Q: The target is the Mrr restriction system protein from Planctomyces sp. SH-PL62, possibly just one domain of it: MRATAEELLSRLRTCSPGFFESVVVRLLMAMGYGGVAGHGSVTGKAGDGGIDGVIRQDKLGLDVVCIQAKRWDGPVGRPVVQQFVGSMDYYRARKGVILTTSTFTRDGADYIQRIEGKKVVLVDGDRLAELMIEHDLGVTTTKTYALKDVSNDFFEEDGA

The starting design is an 87-residue minibinder: SPSGSLTVEAYVTQRNGEPVLSLRIGGTIYRARRDGDDVVVTAEPPDPEIAAVLFEQFARATDETTDAFVRRFLRALQEARRARRRR

Backbone model:
Amino acid sequence: MRATAEELLSRLRTCSPGFFESVVVRLLMAMGYGGVAGHGSVTGKAGDGGIDGVIRQDKLGLDVVCIQAKRWDGPVGRPVVQQFVGSMDYYRARKGVILTTSTFTRDGADYIQRIEGKKVVLVDGDRLAELMIEHDLGVTTTKTYALKDVSNDFFEEDGA
Amino acid sequence: SPSGSLTVEAYVTQRNGEPVLSLRIGGTIYRARRDGDDVVVTAEPPDPEIAAVLFEQFARATDETTDAFVRRFLRALQEARRARRRR
Repeated sequence: MRATAEELLSRLRTCSPGFFESVVVRLLMAMGYGGVAGHGSVTGKAGDGGIDGVIRQDKLGLDVVCIQAKRWDGPVGRPVVQQFVGSMDYYRARKGVILTTSTFTRDGADYIQRIEGKKVVLVDGDRLAELMIEHDLGVTTTKTYALKDVSNDFFEEDGA
Repeated sequence: SPSGSLTVEAYVTQRNGEPVLSLRIGGTIYRARRDGDDVVVTAEPPDPEIAAVLFEQFARATDETTDAFVRRFLRALQEARRARRRR
């Protein structure tokens, strides 16, 4: 069985970094970050420590999620994670997500276990593809199967 | 309460280079993978009957297409449901 995820990641790794950043923001919004009136944007400013986007969870921007998107540079290590965590202070954010089409090193993953006052989630390529497919982002449904059973409601004489 | 049909979507993802079969059944995602010689099936929350049938059918999986597997799984699930009703 060929994995749809393999093709999806291949496409993501060949797209522009800016497009990848926008895909990641769209994914998080599709997952419900930012709520119904959510506000997500791609930042990409030099010197903001690799923060590529923010999602404002409320209208006043008091609750923000910082996002870093690492398209493909090999395994993402502790220095990248540490820099991201430090850079969250610019946005006064307590929540962050780092996403990659690659993997995270053990040192990078272990570092986030030690952080107090901030919550940072790491999303590797396999998980990124799973989430995109779950939320119908970058994919389409080509086939659906139905299992049918007898309708109890149809045969419920008391309700007629 | 409504009865009748479940809708199934199927796709394959990877975990550590190993294929993971994912089935979205009635809003719940079931995942089946191999861990060495073992089969692992997860969902949150699982319907025990669906999970058991998926485990059994995935354990027998061969070099078949996803479509062939899903049809075999659905036949097995329907048979299990019929057997439960007879009790």

How does it sit?

A: The binder's first strand pairs with a target strand, its Leu6 and Val8 making backbone hydrogen bonds with the target's Leu147 and Tyr145. The binder's second helix covers those target side chains, while its sheet reaches the target helix bearing Glu130, Ile133 and Glu134. All structures and binding effects here are computed, not measured.

Q: Binder Leu6 pairs with the target's Leu147 and rests against its side chain. Is predicted binding lost with Leu6→Val?

A: No, it's preserved. Valine keeps the backbone bond but loses the side-chain contact, which suggests the pairing matters more here. The starting design remains the current lead.

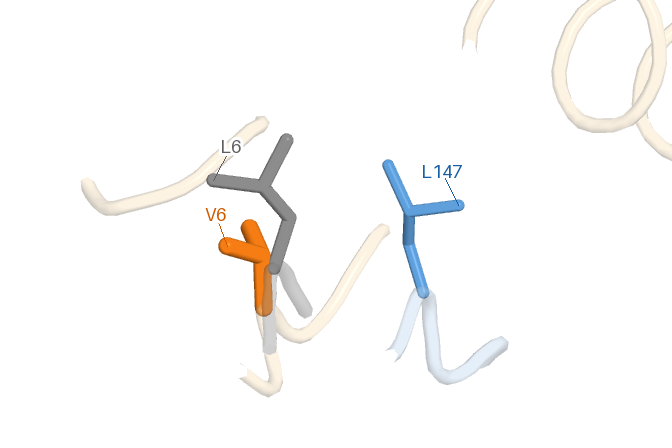
Leu6→Val beside the target's Leu147, with the old side chain gray, the new one orange and target residues blue. In every panel, a dashed line is a polar contact in that particular model; the text counts only contacts that most of the models share.

Q: Ser22, in the binder's second strand, has no lasting contact. Is it true that Ser22→Asn would leave binding unaffected?

A: No, predicted binding would rise, and this mutant becomes the current lead. Asparagine just grazes the target's Glu130. Its longer polar side chain may suit that acidic neighbor, but so faint a contact explains little.

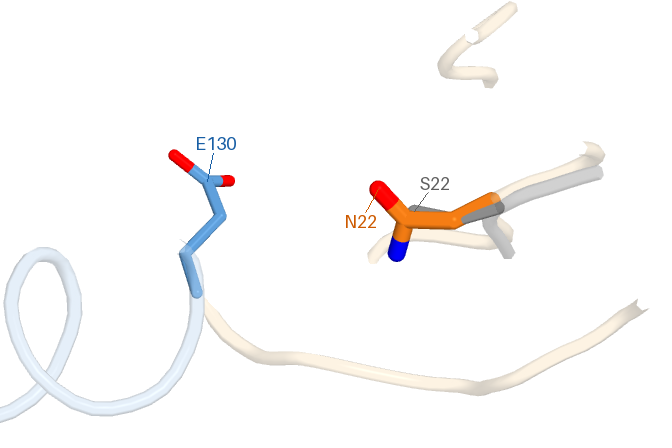
Ser22→Asn with the target's Glu130.

Q: Binder Tyr11 leans on the target's Ile133. Arg31 forms salt bridges with the target's Glu130 and Glu134, though near its Arg127, and Gln78 touches target Leu147 and hydrogen-bonds to the backbone of Lys148. Is Tyr11→Thr/Arg31→Leu/Gln78→Arg expected to increase affinity?

A: No; a large decrease is expected. Thr11 and Arg78 still touch Ile133 and Leu147, but the hydrogen bond to Lys148 goes and Leu31 loses contact. Taking a positive charge away from the glutamates is a plausible cause, though any of the swaps could contribute.

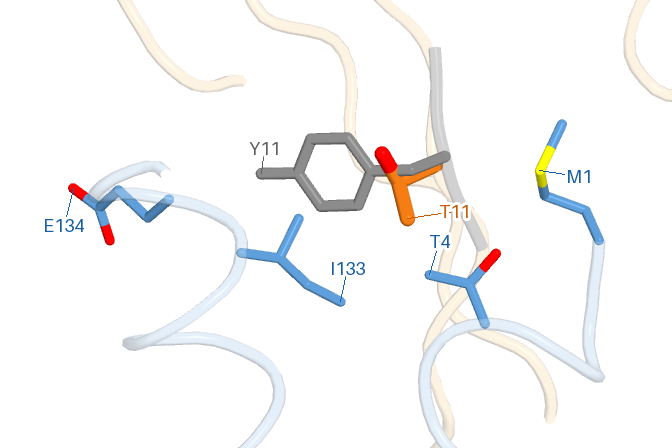
Tyr11→Thr with the target's Met1, Thr4, Ile133 and Glu134.

Q: In the current lead, the binder's Ser1 has no steady partner. Does Ser1→Asn strengthen or weaken the complex?

A: It is predicted to do neither. Asparagine finds no partner at this loop tip either, and the lead stays.

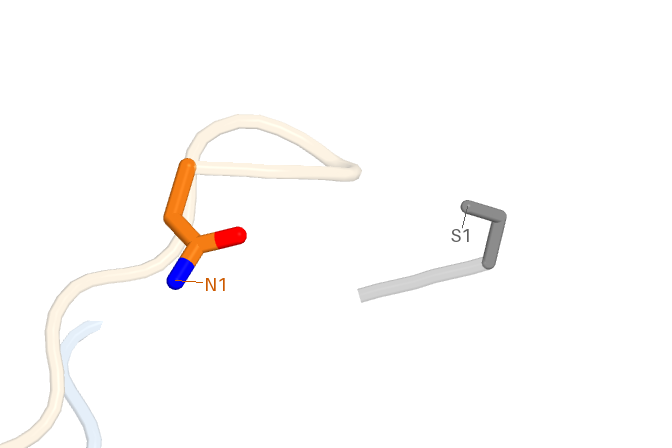
Ser1→Asn, with the old binder overlaid on the new pose and no target residue close enough to show.

Q: Binder Tyr11 meets target Ile133, Thr13 meets target Ala5 and Glu130, and Arg71 lies against target Tyr145, near the like-charged Lys143. Is Tyr11→Trp/Thr13→Phe/Arg71→Asp likely to be harmful to binding?

A: Yes, it is predicted to be very harmful. The new rings keep the old partners, while Asp71 hardly reaches Tyr145. The rings may be too bulky beside the target helix, and the shorter aspartate may leave Tyr145 less covered, but these effects can't be separated.

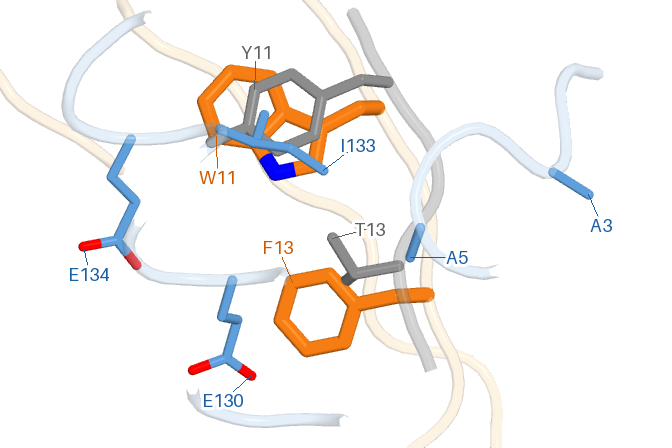
Thr13→Phe and Tyr11→Trp with the target's Ala5, Glu130, Ile133 and Glu134.

Q: Binder Ser5, in the first strand, brushes the target's Leu147 and Lys148. What's the predicted effect of Ser5→Glu on binding?

A: Neutral. Glutamate settles against the target's Ala146 and makes no salt bridge with Lys148, so it seems to offer little. It isn't kept.

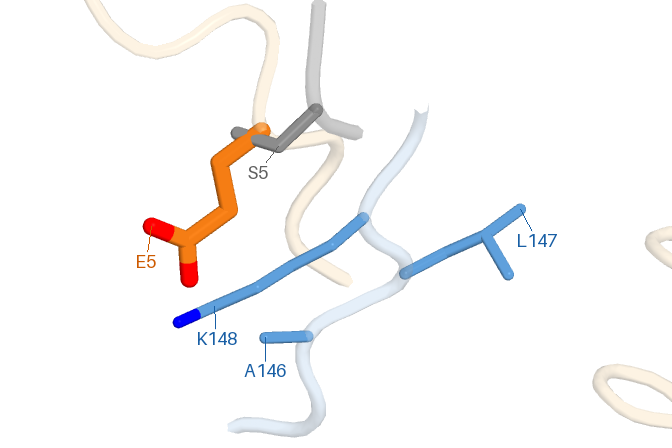
Ser5→Glu with the target's Ala146, Leu147 and Lys148.

Q: Phe55, in the binder's first helix, lies off the interface. Is predicted binding lost with Phe55→His?

A: No, it's preserved. Histidine also stays clear of the target, which probably explains the indifference. The lead is unchanged.

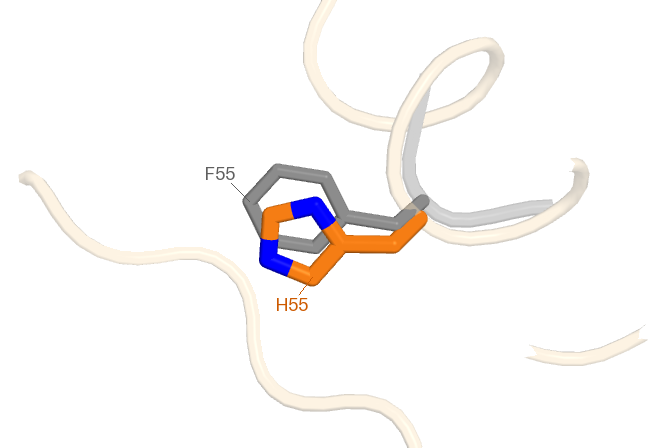
Phe55→His, with no target residue near enough to draw.

Q: In the binder's second helix, Leu77 and Gln78 touch target Leu147, Arg81 skims it, and Gln78 bonds to the target backbone at Lys148. Is it true that Leu77→Ala/Gln78→Thr/Arg81→Tyr would leave binding unaffected?

A: No, predicted binding would drop. Ala77 loses contact, and Thr78 scarcely reaches Leu147 and lacks the hydrogen bond. Tyr81 does lie against Leu147, but apparently can't make up for shortening its neighbors.

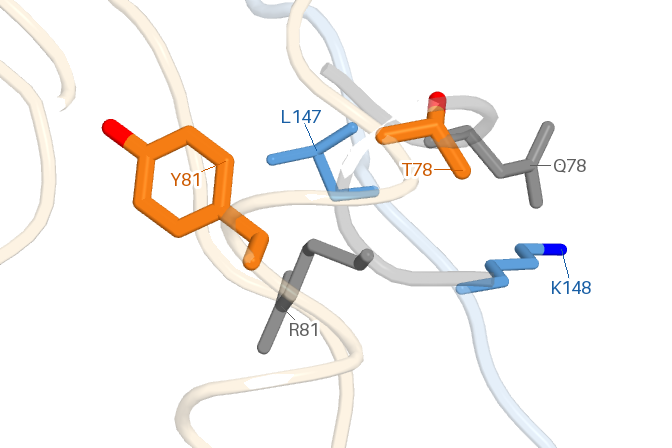
Gln78→Thr and Arg81→Tyr with the target's Leu147 and Lys148.

Q: Binder Arg31 bridges to the target's Glu130 and Glu134. Asp67 forms a salt bridge with target Lys143 and hydrogen-bonds to Tyr145, and Arg81 skims target Leu147. Is Arg31→Gly/Asp67→Asn/Arg81→Phe expected to increase affinity?

A: No; a decrease is expected. Gly31 touches nothing, Asn67 hydrogen-bonds to Lys143 and Tyr145 without the charge pairing, and Phe81 rests on Leu147. The lost salt bridges probably outweigh the added nonpolar contact.

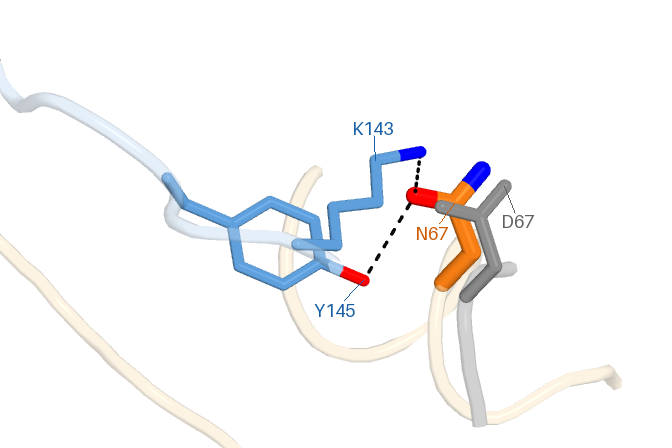
Asp67→Asn with the target's Lys143 and Tyr145.

Q: Binder Val8 pairs with the target's Tyr145 through its backbone. Does Val8→Ile strengthen or weaken the complex?

A: Neither, by prediction. Isoleucine keeps the pairing and adds side-chain contact with Tyr145, but that apparently isn't enough, and the lead retains valine.

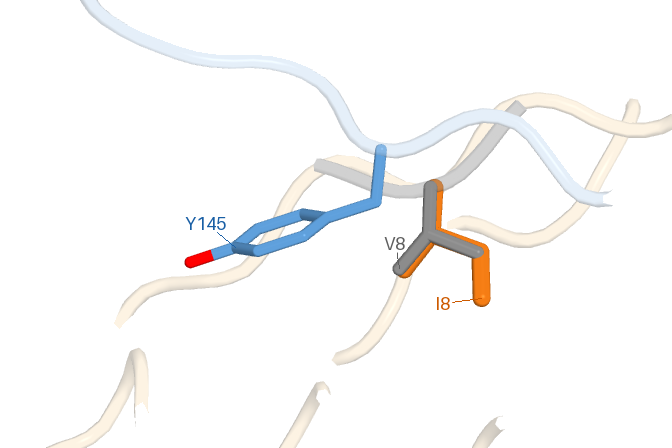
Val8→Ile with the target's Tyr145.

Q: Binder Ser1 is free, Thr13 sits against target Ala5 and Glu130, and Leu74 against target Tyr145. Is Ser1→Asp/Thr13→Phe/Leu74→Phe likely to be harmful to binding?

A: Yes, the prediction is far worse, and the pose is too uncertain to read contacts from. Crowding by either ring is possible. Thr13→Phe has now appeared in two large predicted losses, which makes it suspect, though it has company in both.

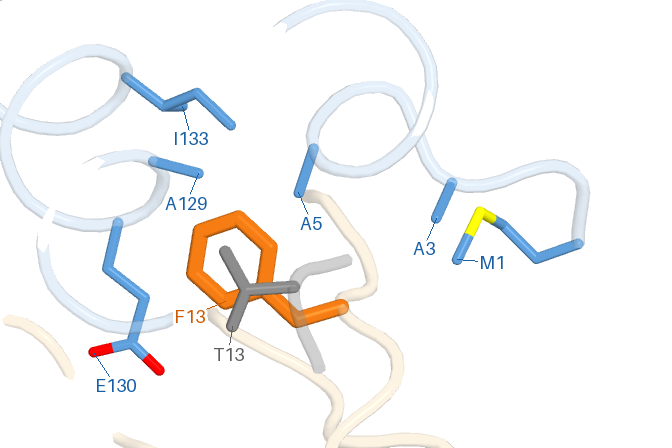
Thr13→Phe with target residues including Ala5, Glu130 and Ile133.

Q: Gly17 sits in a binder loop, out of touch with the target. What's the predicted effect of Gly17→Leu?

A: Neutral. Leucine finds no target surface to bury itself against, so there seems little to gain. The lead stays.

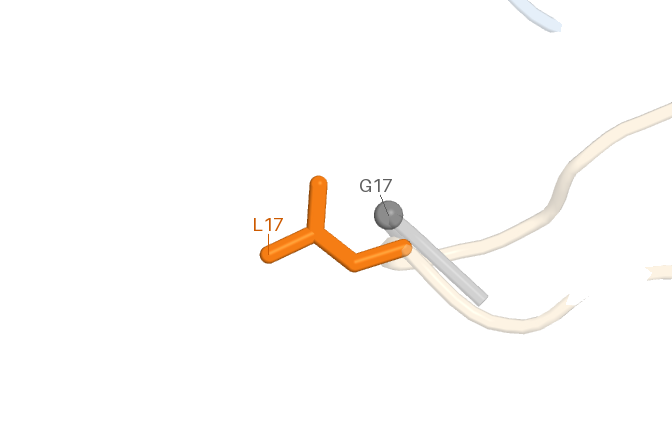
Gly17→Leu, with no target residue within drawing range.

Q: Binder Ser1 is free, Gln14 in the first strand touches target Glu6, and Thr66 in the second helix touches target Met1. Is predicted binding lost with Ser1→Gly/Gln14→Phe/Thr66→Asp?

A: No, it's gained, and this mutant becomes the current lead. Phe14 spreads over the target's Ala3 and Glu6, Gly1 grazes target Asp153, and Asp66 loses contact. Binder Glu9 and Thr13 also gain hydrogen bonds to target Thr141 and Glu130. The ring's broader contact may help, but no swap is isolated.

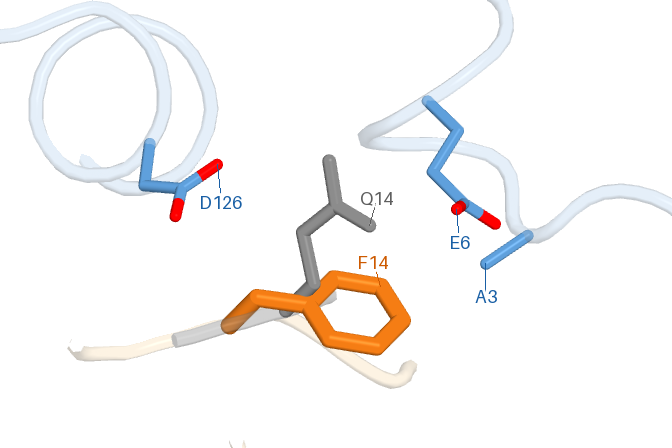
Gln14→Phe with the target's Ala3, Glu6 and Asp126.

Q: Pro45 is in a binder loop away from the interface. Is it true that Pro45→Asn would leave binding unaffected?

A: Yes, essentially unaffected in the prediction. Asparagine doesn't engage the target either, and small contact shifts elsewhere seem not to matter. It isn't carried forward.

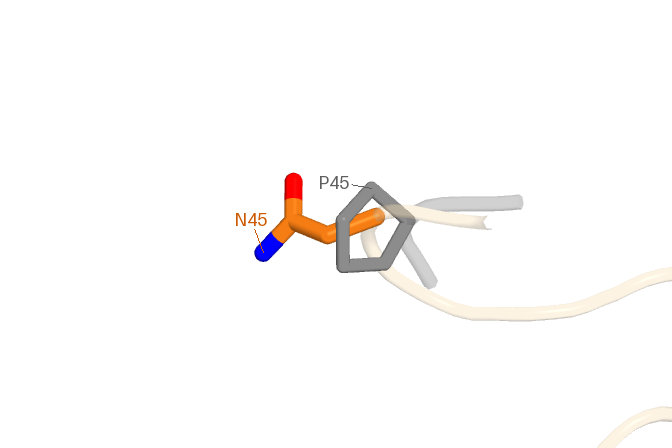
Pro45→Asn, with no target residue close enough to appear.

Q: Binder Val8 pairs with target Tyr145, Val12 lightly touches target Ala3 and Ala5, and Arg71 lies against Tyr145 near target Lys143. Is Val8→Gly/Val12→Ser/Arg71→Tyr expected to increase affinity?

A: No; a decrease is expected. Gly8 keeps the backbone bond, Ser12 remains marginal, and Tyr71 meets Tyr145 without the charge repulsion. Binder Arg24 loses a hydrogen bond to the backbone of target Ile133. Valine favors strands more than glycine or serine does, so a less stable pairing strand is one possible reason.

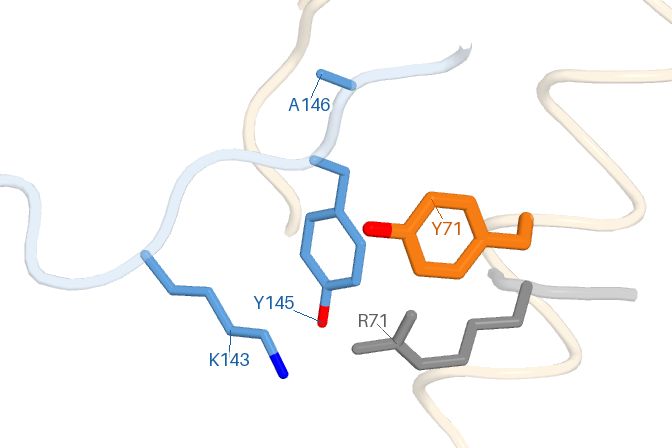
Arg71→Tyr with the target's Lys143, Tyr145 and Ala146.

Q: Arg60, in a binder loop, has no target partner. Does Arg60→Gln strengthen or weaken the complex?

A: It is predicted to do neither. Glutamine has no partner either, so the charge seems unimportant here, and the lead stands.

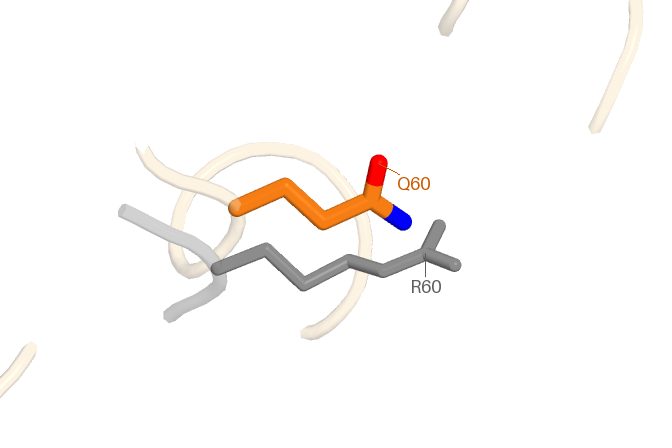
Arg60→Gln, with no target residue near enough to include.

Q: Binder Val8 pairs with target Tyr145, while Glu18 in the second strand and Gly26 in a loop make no contact. Is Val8→Leu/Glu18→Ala/Gly26→Asp likely to be harmful to binding?

A: No, it is predicted to be beneficial, and it becomes the current lead. Leu8 keeps the pairing and nestles against Tyr145, while Ala18 and Asp26 stay off the target. Isoleucine also reached Tyr145 without a predicted gain, so contact alone isn't the explanation. Leucine's shape may fit better, or the other swaps may act indirectly.

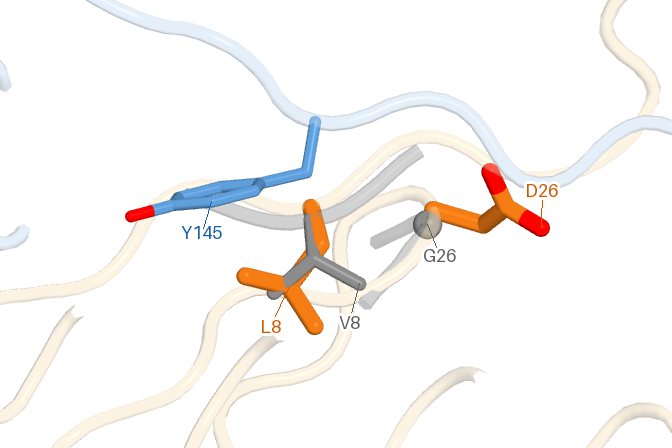
Val8→Leu and Gly26→Asp with the target's Tyr145.

Q: Which design comes out best overall?

A: That last mutant, which carries Ser1→Gly/Val8→Leu/Gln14→Phe/Glu18→Ala/Ser22→Asn/Gly26→Asp/Thr66→Asp. Its predicted binding is far better than the starting design's, and its interface is modelled with confidence.

Its sequence is: GPSGSLTLEAYVTFRNGAPVLNLRIDGTIYRARRDGDDVVVTAEPPDPEIAAVLFEQFARATDETDDAFVRRFLRALQEARRARRRR

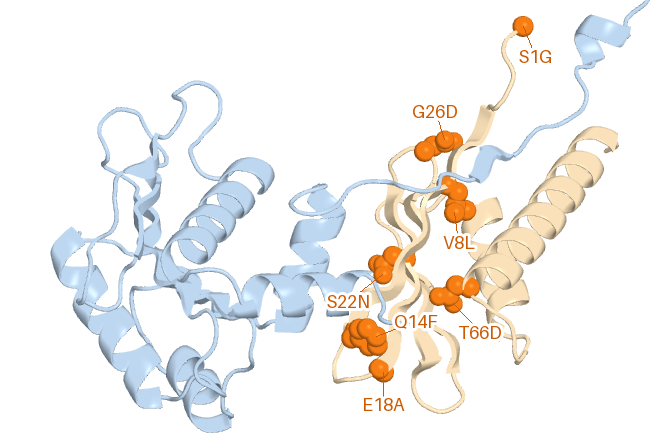
The whole final complex, with the target pale blue, the binder pale orange and side chains that differ from the start as orange spheres.

Q: What does this target want from a binder?

A: The predictions favor a strand that pairs with the target's Tyr145 and Leu147 through binder positions 8 and 6, with aliphatic side chains at both. Binder Val70, Arg71, Leu74 and Gln78 cover that target pair, and Gln78 also reaches the backbone of target Lys148.

Around this core they favor complementary charges: binder Arg31 facing target Glu130 and Glu134, Asp67 facing target Lys143, and the binder's Arg24, Arg82 and Arg85 serving target Asp136 and Asp149. The best design also has Tyr11 against target Ile133, a small polar Thr13 at target Glu130, an aromatic Phe14 over target Ala3 and Glu6, and Asn22, the only swap predicted to help on its own.

They disfavor removing Arg31, putting a bulky ring at binder position 13, shortening the helix side chains around target Leu147, and placing glycine in the pairing strand, although each warning comes from combined swaps. Single swaps at binder positions that stay clear of the target bring no predicted gain.